Designing a minibinder against a helical patch of deoxyribose-phosphate aldolase

The binder, an 80-residue helical protein, covers a patch of deoxyribose-phosphate aldolase from Corynebacterium formed mainly by two helices and the adjoining loops. All structures and outcomes here are predictions from a structural model, unverified by experiment.

Target sequence: MSSPTSSSRTEVMLLDPACTREDAAAVIGRAVVGGYAAVCLPPTLFPLRDAPEDLRLVSVAGYPTGKHHPLIKASEAHMAVVNGAHEVHAVLDTANVVAGDLNAMISEIVTLREAVPYPAVLRVSPGEDGTGGDLDGDRVRVFCRAAVTAGADMVWARTDNDVAAMLEAVAGSTVAVAAPVDRAGVARVRVFADDLGHGI

Starting binder: GKTERELVEEASEILTRLEEGNGFSKEDIEKLRELLQHQKENNPNVKEFLFFLPRMMEKFFGSSSPLAQELIAVIRKLAQ

Folding the sequences together gives this model.
Amino acid sequence: MSSPTSSSRTEVMLLDPACTREDAAAVIGRAVVGGYAAVCLPPTLFPLRDAPEDLRLVSVAGYPTGKHHPLIKASEAHMAVVNGAHEVHAVLDTANVVAGDLNAMISEIVTLREAVPYPAVLRVSPGEDGTGGDLDGDRVRVFCRAAVTAGADMVWARTDNDVAAMLEAVAGSTVAVAAPVDRAGVARVRVFADDLGHGI
Amino acid sequence: GKTERELVEEASEILTRLEEGNGFSKEDIEKLRELLQHQKENNPNVKEFLFFLPRMMEKFFGSSSPLAQELIAVIRKLAQ
């Protein structure tokens, strides 16, 4: 059995639209008990109550579809940061990713980077709203190139197949990979809060 | 001058008008309304967001959108 240290790279997410401050507190409590590295919670619940200093607080912008005006996503991301988020996972307009439009992706990520200034961590991804199929490998490479070029800190892989492509594409850069699976080279593993407490 | 509540209501009316002609979806407008209403809580960092938002609006709309300029003006009053 690996040590509880795989929990030390685990981020626990609860983003249900009905998530309350009580639900967020419960997720924080579970993260503390489990020794997890981070929690990911809706931006309107920030500032979070009773979060320990060593727990990373992650929020989202444009989740889940990324189909919002860039001003709206930047505003949501910046609000999360000013309210105490250490990291923001921003979702790109998936149409630009599918189209392989490098310049559009760079422009979007540069705007998000401005909204999420160092030392806050900017993570970016394509949409997450049930489009969970693999992207074409070429599109993954173009997306990762945009993320590296525009100054993102992390990319999120939606599927196990995307993990391998992203690790290869960001190799040699400072950009880390987050994923739903624990694989060599993955810096952060995200799990749903329901999978920890409710079985699935 | 106007109260914070009155300024938020004024911003909300301008947002409704923005939806109709400026490339925002209804979902975009509701999200921005939500963010502005969230600033009502006793959050000491809300002013930073209220300085950030006009700067981003200037980037996307510039001076060519009178409605965006109206909203910027209201937001700047809220930041005071």

One target helix exposes hydrophobic Leu71, Ile72 and Met79 among polar Ser75, Glu76 and His78, with His68 and His69 in the loop before it and Val82 and Asn83 at its far end. The other contributes Thr111, Glu114 and Ala115, and Thr44 lies to one side. The starting binder meets this surface with helices 2 and 3 and nearby loops. Each variant is compared with its parent, the best design up to that point.

1. The modeled complex suggests that M57V leaves binding essentially unchanged. In binder helix 3, Met57 packs against target Leu71, which the shorter valine only grazes, and binder Glu27 loses its packing with target His68. Neither contact appears critical in this arrangement. The parent is kept.

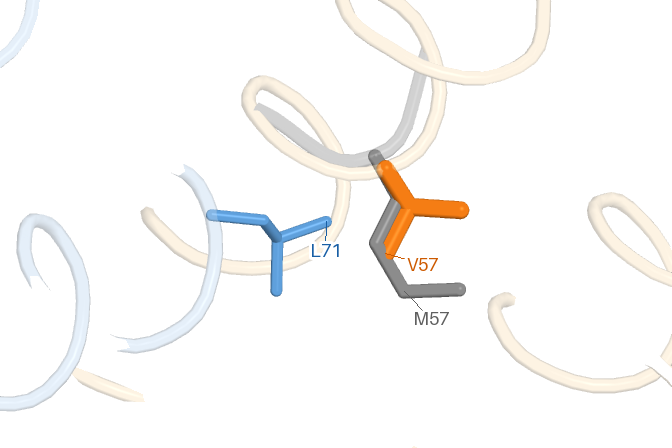
M57V beside target Leu71, with the old side chain in gray, the new one in orange and target residues in blue. In every panel, a dashed line is a polar contact in that particular model; the text counts only contacts that most of the models share.

2. Computed scoring places F49H+L71F below the parent. In helix 3, His49 keeps the phenylalanine's packing on target Ser75 and Met79 and adds packing and a hydrogen bond with His78. The binder's own position 71, in helix 4, makes no lasting contact with either side chain. The binder shifts, so that its Leu15 meets target Leu71 and Ile72 while its Phe24 leaves them and His69. The decline cannot be assigned to either replacement, and both are dropped.

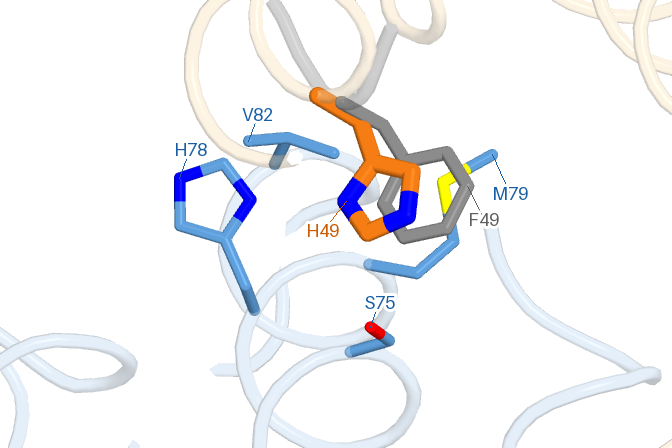
F49H with target Ser75, His78, Met79 and Val82.

3. V8Y+F49H: predicted binding holds steady. Val8 in helix 1 has no regular contact with the target, whereas the longer tyrosine reaches target Ile72. His49, a ring with polar nitrogens, hydrogen-bonds to target Ser75 and His78. The binder shifts and engages helix 1, with Glu4 on target Thr44, Ala11 on Ile72 and Ser12 bonded to the His69 backbone. Binder Phe24 loses its contacts, which may offset these gains. The parent stays.

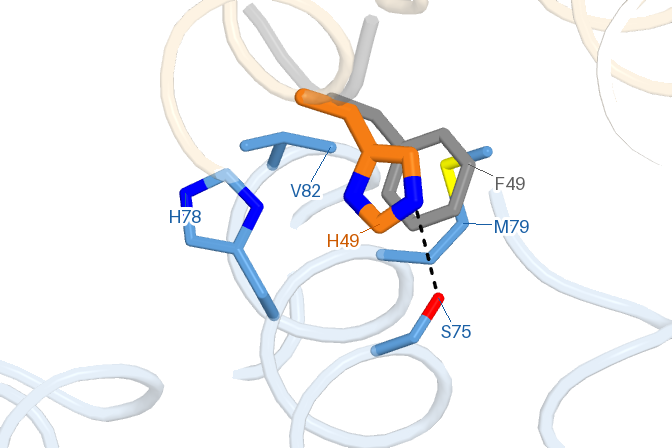
F49H shown against target Ser75, His78, Met79 and Val82.

4. The E19D+F60M replacements are predicted to reduce affinity sharply. The variant has no reliable placement on the target, so its contacts cannot be read. In the parent, Glu19 in helix 1 is outside the interface, while Phe60 in helix 3 covers target His69, Pro70, Leu71 and Thr111. Exchanging that broad ring for a flexible chain is a plausible cause, though it is not tested alone. Neither is retained.

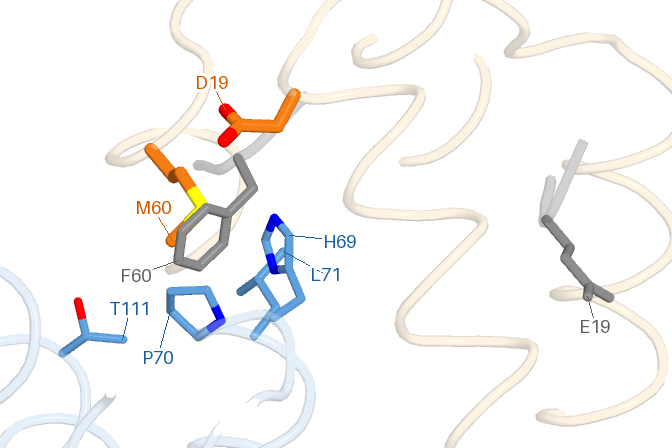
F60M and E19D, with target His69, Pro70, Leu71 and Thr111.

5. It seems from the model that the L35Y variant binds far less strongly than the parent. Leu35 in helix 2 rests on target Ser75, Glu76 and Met79, near the middle of the patch. With tyrosine there, no dependable complex emerges, perhaps because the larger, rigid ring and its hydroxyl do not fit the space leucine fills. Leucine stays.

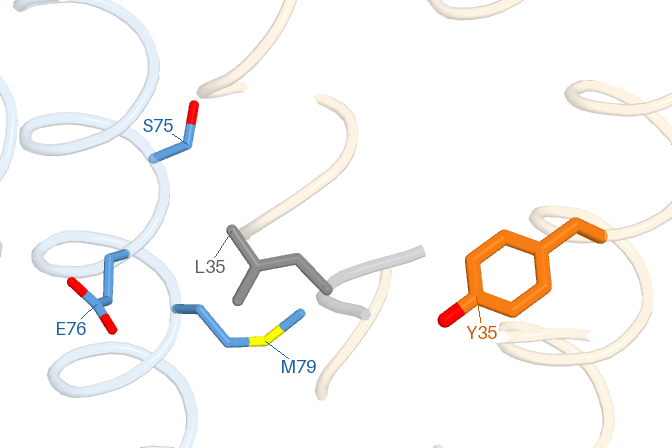
L35Y laid onto the parent's pose, with target Ser75, Glu76 and Met79.

6. The modeled complex suggests that V46A makes little difference to binding. Neither valine nor alanine at this helix 3 position holds a contact with the target, yet the binder shifts. Its Val8 and Ser12 meet target His68, Ala11 meets Ile72, and Phe24 lets go of His69, Leu71 and Ile72. The two arrangements appear comparable, and the parent is kept.

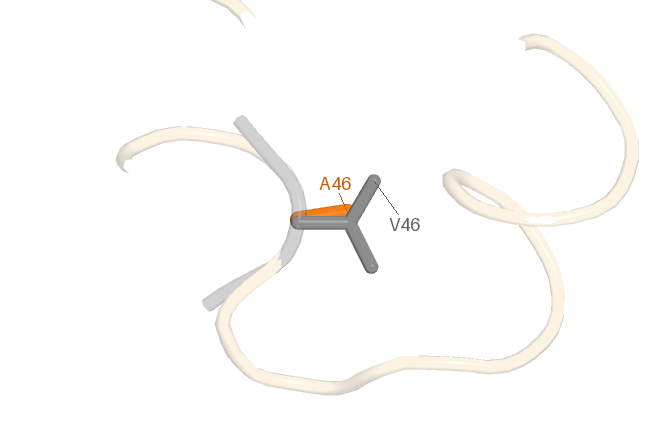
V46A, with the old binder laid onto the new pose and no target residue near enough to draw.

7. Computed scoring puts E34V+R55I far below the parent. Glu34 in helix 2 lies against target Thr44, and Arg55 in helix 3 forms a salt bridge with target Glu114. The variant cannot be positioned with confidence. Isoleucine cannot pair with a carboxylate, and both new side chains branch at the beta carbon, which helices tend to disfavor, so either could contribute. Both are discarded.

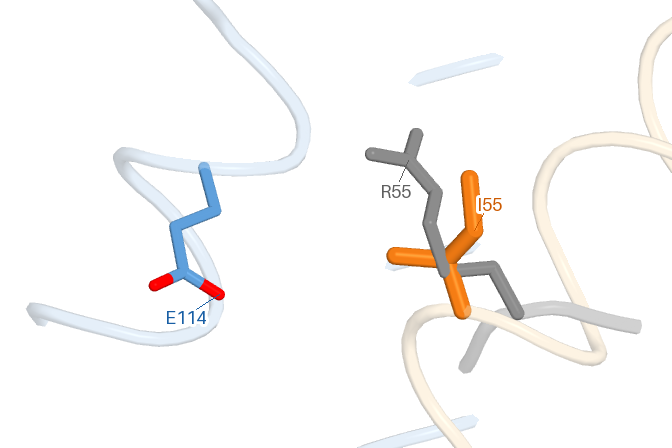
R55I beside target Glu114.

8. K31N+H38L+L53W: predicted binding deteriorates severely, and no credible pose remains. In the parent's helix 2, Lys31 packs on target Ile72 and pairs with Glu76, while His38 touches Thr44 and hydrogen-bonds to the Phe46 backbone. Asparagine lacks the charge for the first pairing, and a leucine side chain cannot make the second. Tryptophan adds bulk in helix 3, where Leu53 just brushes target Leu71 and Ser75. These possible causes cannot be separated, and the parent stands.

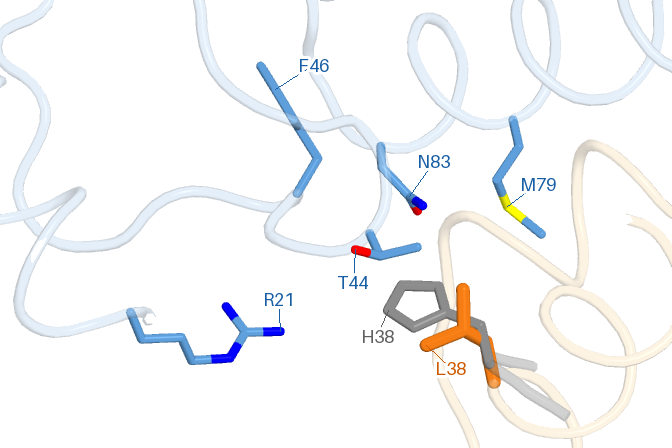
H38L laid onto the parent's pose, with target Arg21, Thr44, Phe46, Met79 and Asn83.

9. The L18H replacement is predicted to be neutral for affinity. This helix 1 position stays out of the interface with either side chain, which probably explains the tolerance. Binder Phe61 picks up a contact with target Leu71, without evident benefit. The replacement is not carried forward.

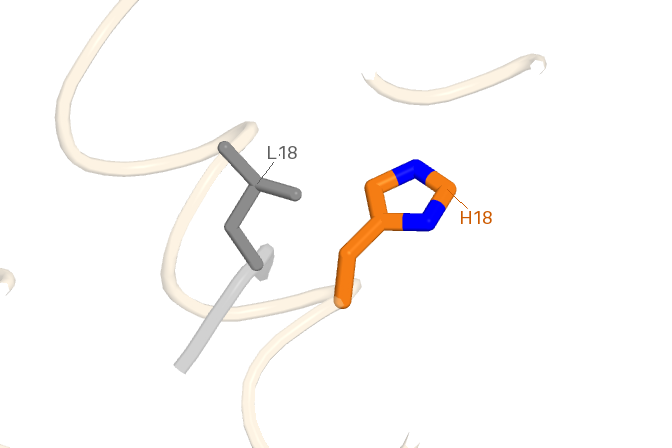
L18H, with no target residue close enough to be shown.

10. In the model, the Q39L variant appears to bind less strongly than the parent. Gln39 in helix 2 has no persistent target contact in this arrangement, yet with leucine the binder's placement becomes uncertain. The contacts do not explain the loss. The parent keeps its glutamine.

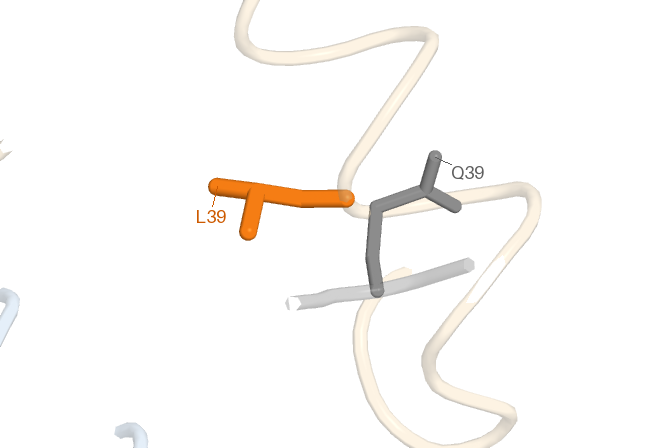
Q39L, with no target residue in drawing range.

11. Modeling suggests that K40L+P54A+S63T greatly loosens binding, leaving no trustworthy complex. Binder Lys40 in helix 2, Pro54 in helix 3 and Ser63 in a loop all lack stable target contacts. Removing a charge or a backbone-constraining proline might alter the binder's own shape, but the interface offers no explanation. All three are dropped.

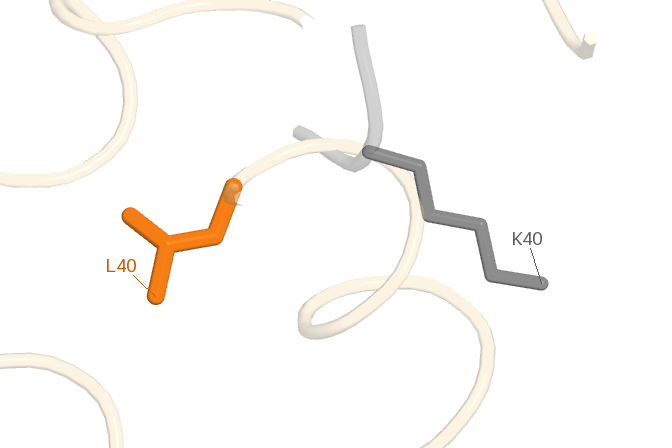
K40L laid onto the parent's pose, with no target residue near enough to draw.

12. Computed scoring places E4Q+V8Y+F49H above the parent. The binder shifts, trading the contacts of Phe24 for those of helix 1. Previously unengaged positions 4 and 8 now put glutamine on target Thr44 and tyrosine on Ile72 and Glu76, while binder Ala11, Ser12 and Leu15 settle around Ile72 and His69. His49 keeps the old ring's packing and hydrogen-bonds to target Ser75 and His78. Only E4Q distinguishes this from variant 3, so it appears to tip the balance in this combination. Glutamate also reaches Thr44 there, suggesting that losing the charge matters more than the contact itself. This variant becomes the parent.

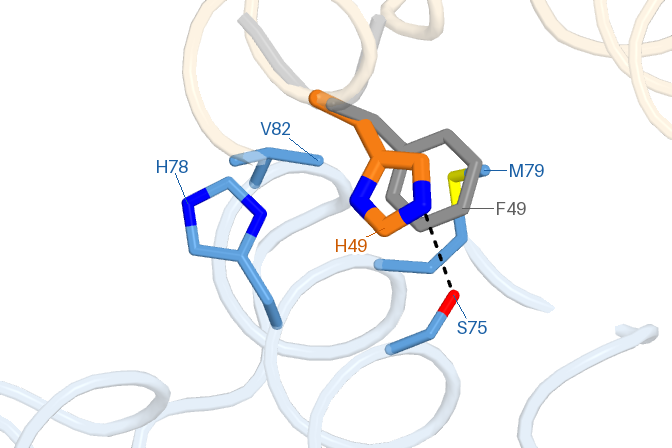
F49H among target Ser75, His78, Met79 and Val82.

13. V46A: predicted binding improves over the new parent. Binder Val46 now skims target Met79, and alanine withdraws from it. No contact is gained, so the reason is unclear; a smaller, helix-favoring residue may let its neighbors settle. The same replacement is neutral in variant 6, so its value seems to depend on its surroundings. It is carried forward.

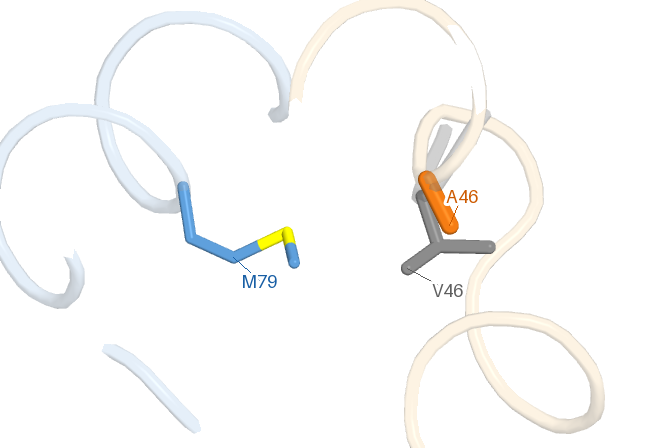
V46A beside target Met79.

14. The E19R+F60Y+F61V replacements are predicted to cut affinity heavily, with no well-defined pose left. In this parent, binder Glu19 hydrogen-bonds to target His69, Phe60 covers His69, Pro70 and Leu71, and Phe61 also rests on Leu71. The variant reverses a charge, adds a hydroxyl and removes a ring around one small area, and any of these could be responsible. None is kept.

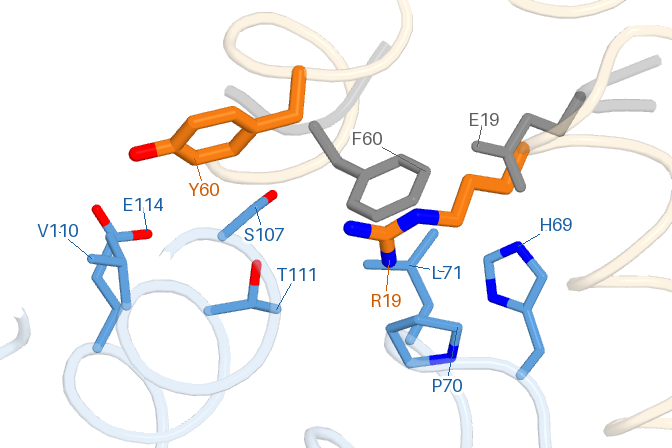
F60Y and E19R laid onto the parent's pose, with target His69, Pro70, Leu71, Ser107, Val110, Thr111 and Glu114.

15. The E19D variant seems, by prediction, to bind less strongly than the parent. Aspartate keeps the negative charge but is one methylene shorter, and the hydrogen bond to target His69 gives way to a faint touch. With helix 1 engaged, reach appears to matter here, and charge alone is not enough. Glu19 stays.

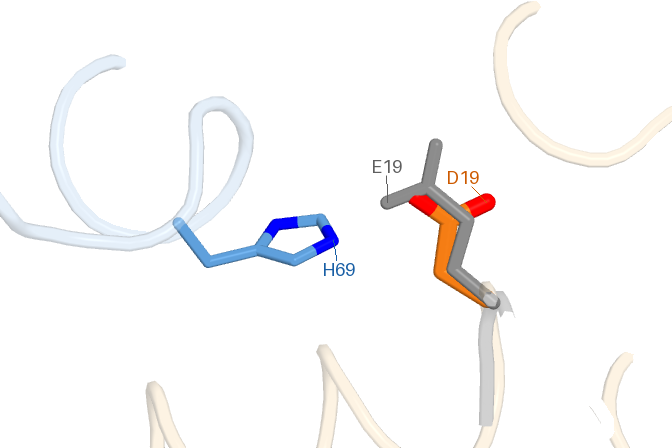
E19D beside target His69.

16. Modeling suggests that L15V+F52Y loosens binding substantially, and the variant finds no convincing placement. In the parent, Leu15 in helix 1 spans target His69, Leu71 and Ile72, and Phe52 in helix 3 lies on His78, Glu114 and Ala115. Valine may fall short of the first site, and tyrosine's hydroxyl may crowd the second, but their effects are not separated. The parent is unchanged.

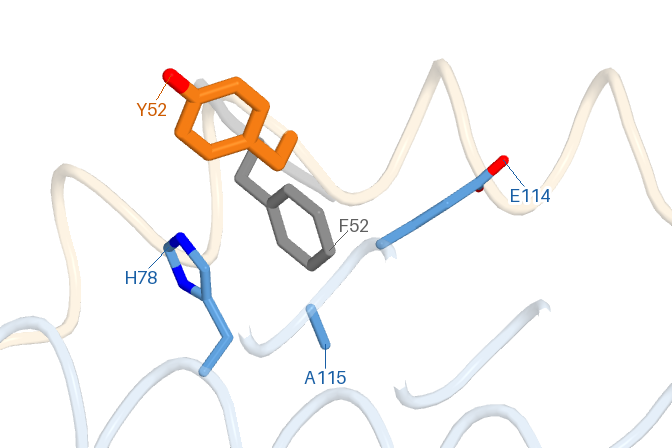
F52Y laid onto the parent's pose, with target His78, Glu114 and Ala115.

17. Computed scoring ranks L15F+N43S below the parent. Phe15 touches the same target residues as leucine: His69, Leu71 and Ile72. In the binder loop after helix 2, the shorter Ser43 loses asparagine's hydrogen bond to target Asn83 and most of its packing on Met79, while binder Pro44 gains a contact with target Pro47. The lost bond is the more visible cost, though a poorer fit of Phe15 is also possible. Both are dropped.

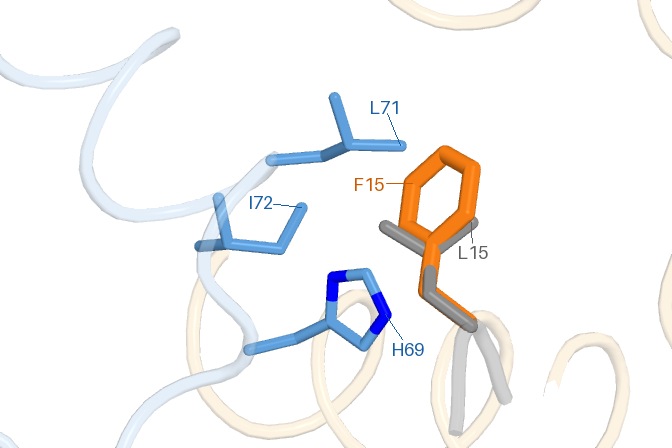
L15F with target His69, Leu71 and Ile72.

18. Q39L+M57V: predicted binding improves over the parent. Binder Gln39 packs on target Met79, whereas leucine only lightly touches Met79 and Ser75. Position 57 grazes target Leu71 both before and after. Elsewhere, binder Tyr8 gains packing and a hydrogen bond with target Ser75, Ser12 moves its packing from His69 to Ile72, and Met56 leaves Ala74 and Thr111. The benefit may come from this reseating, and neither replacement can take sole credit. On the starting design, Q39L alone is unfavorable and M57V neutral, so context again seems to matter. Both are kept.

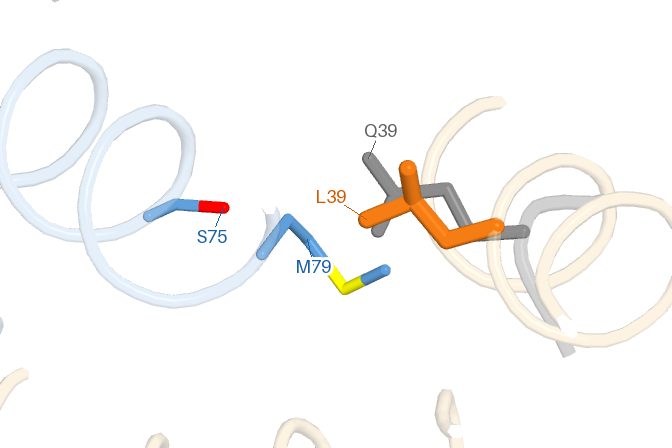
Q39L with target Ser75 and Met79.

The best design overall is variant 18, which carries E4Q+V8Y+Q39L+V46A+F49H+M57V. It is predicted to bind far better than the start, through a confidently modeled interface in which helix 1 takes over from helix 2.

Final binder: GKTQRELYEEASEILTRLEEGNGFSKEDIEKLRELLQHLKENNPNAKEHLFFLPRMVEKFFGSSSPLAQELIAVIRKLAQ

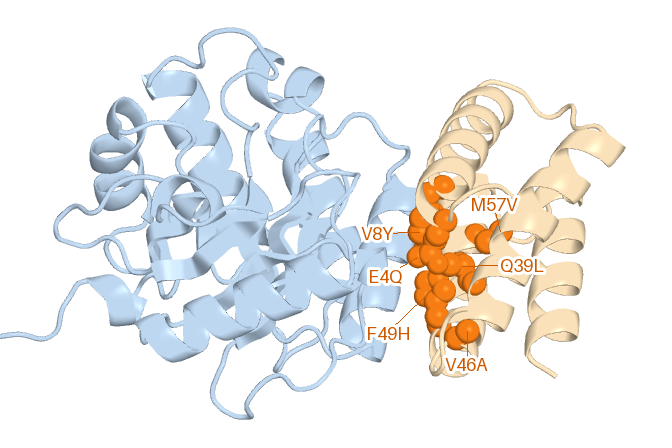
The final complex, with the target in pale blue, the binder in pale orange and side chains that differ from the start as orange spheres.

The predictions favor a binder that covers the target's Leu71 and Ile72 with hydrophobic side chains and meets the surrounding polar groups with hydrogen bonds. On helix 1, that means neutral Gln4 at target Thr44, Tyr8 across Ile72, Ser75 and Glu76, small Ala11 and Ser12 close to Ile72, and Leu15 over Leu71 and Ile72. Position 19 calls for glutamate's reach to bond with target His69.

On helix 3, the favored design has a polar ring, His49, between target Ser75 and His78, although its benefit is seen only in combination. Phe52 lies on target His78 and Ala115, Met56 and Phe60 cover Leu71, Lys59 pairs with Glu114, and position 46 is best kept small. The binder's loop amides, Asn43 and Asn45, hold the edge of the patch at target Val82 and Asn83.

The predictions argue against shortening Glu19 and, in the starting arrangement, against tyrosine at position 35. Changes to binder Leu15, Asn43, Phe52 or Phe60, or removal of the charges facing target Glu76 and Glu114, also warrant caution, though each fares poorly only alongside other replacements. Positions with little target contact, such as 39 and 46, are worth retesting whenever the binder's pose changes.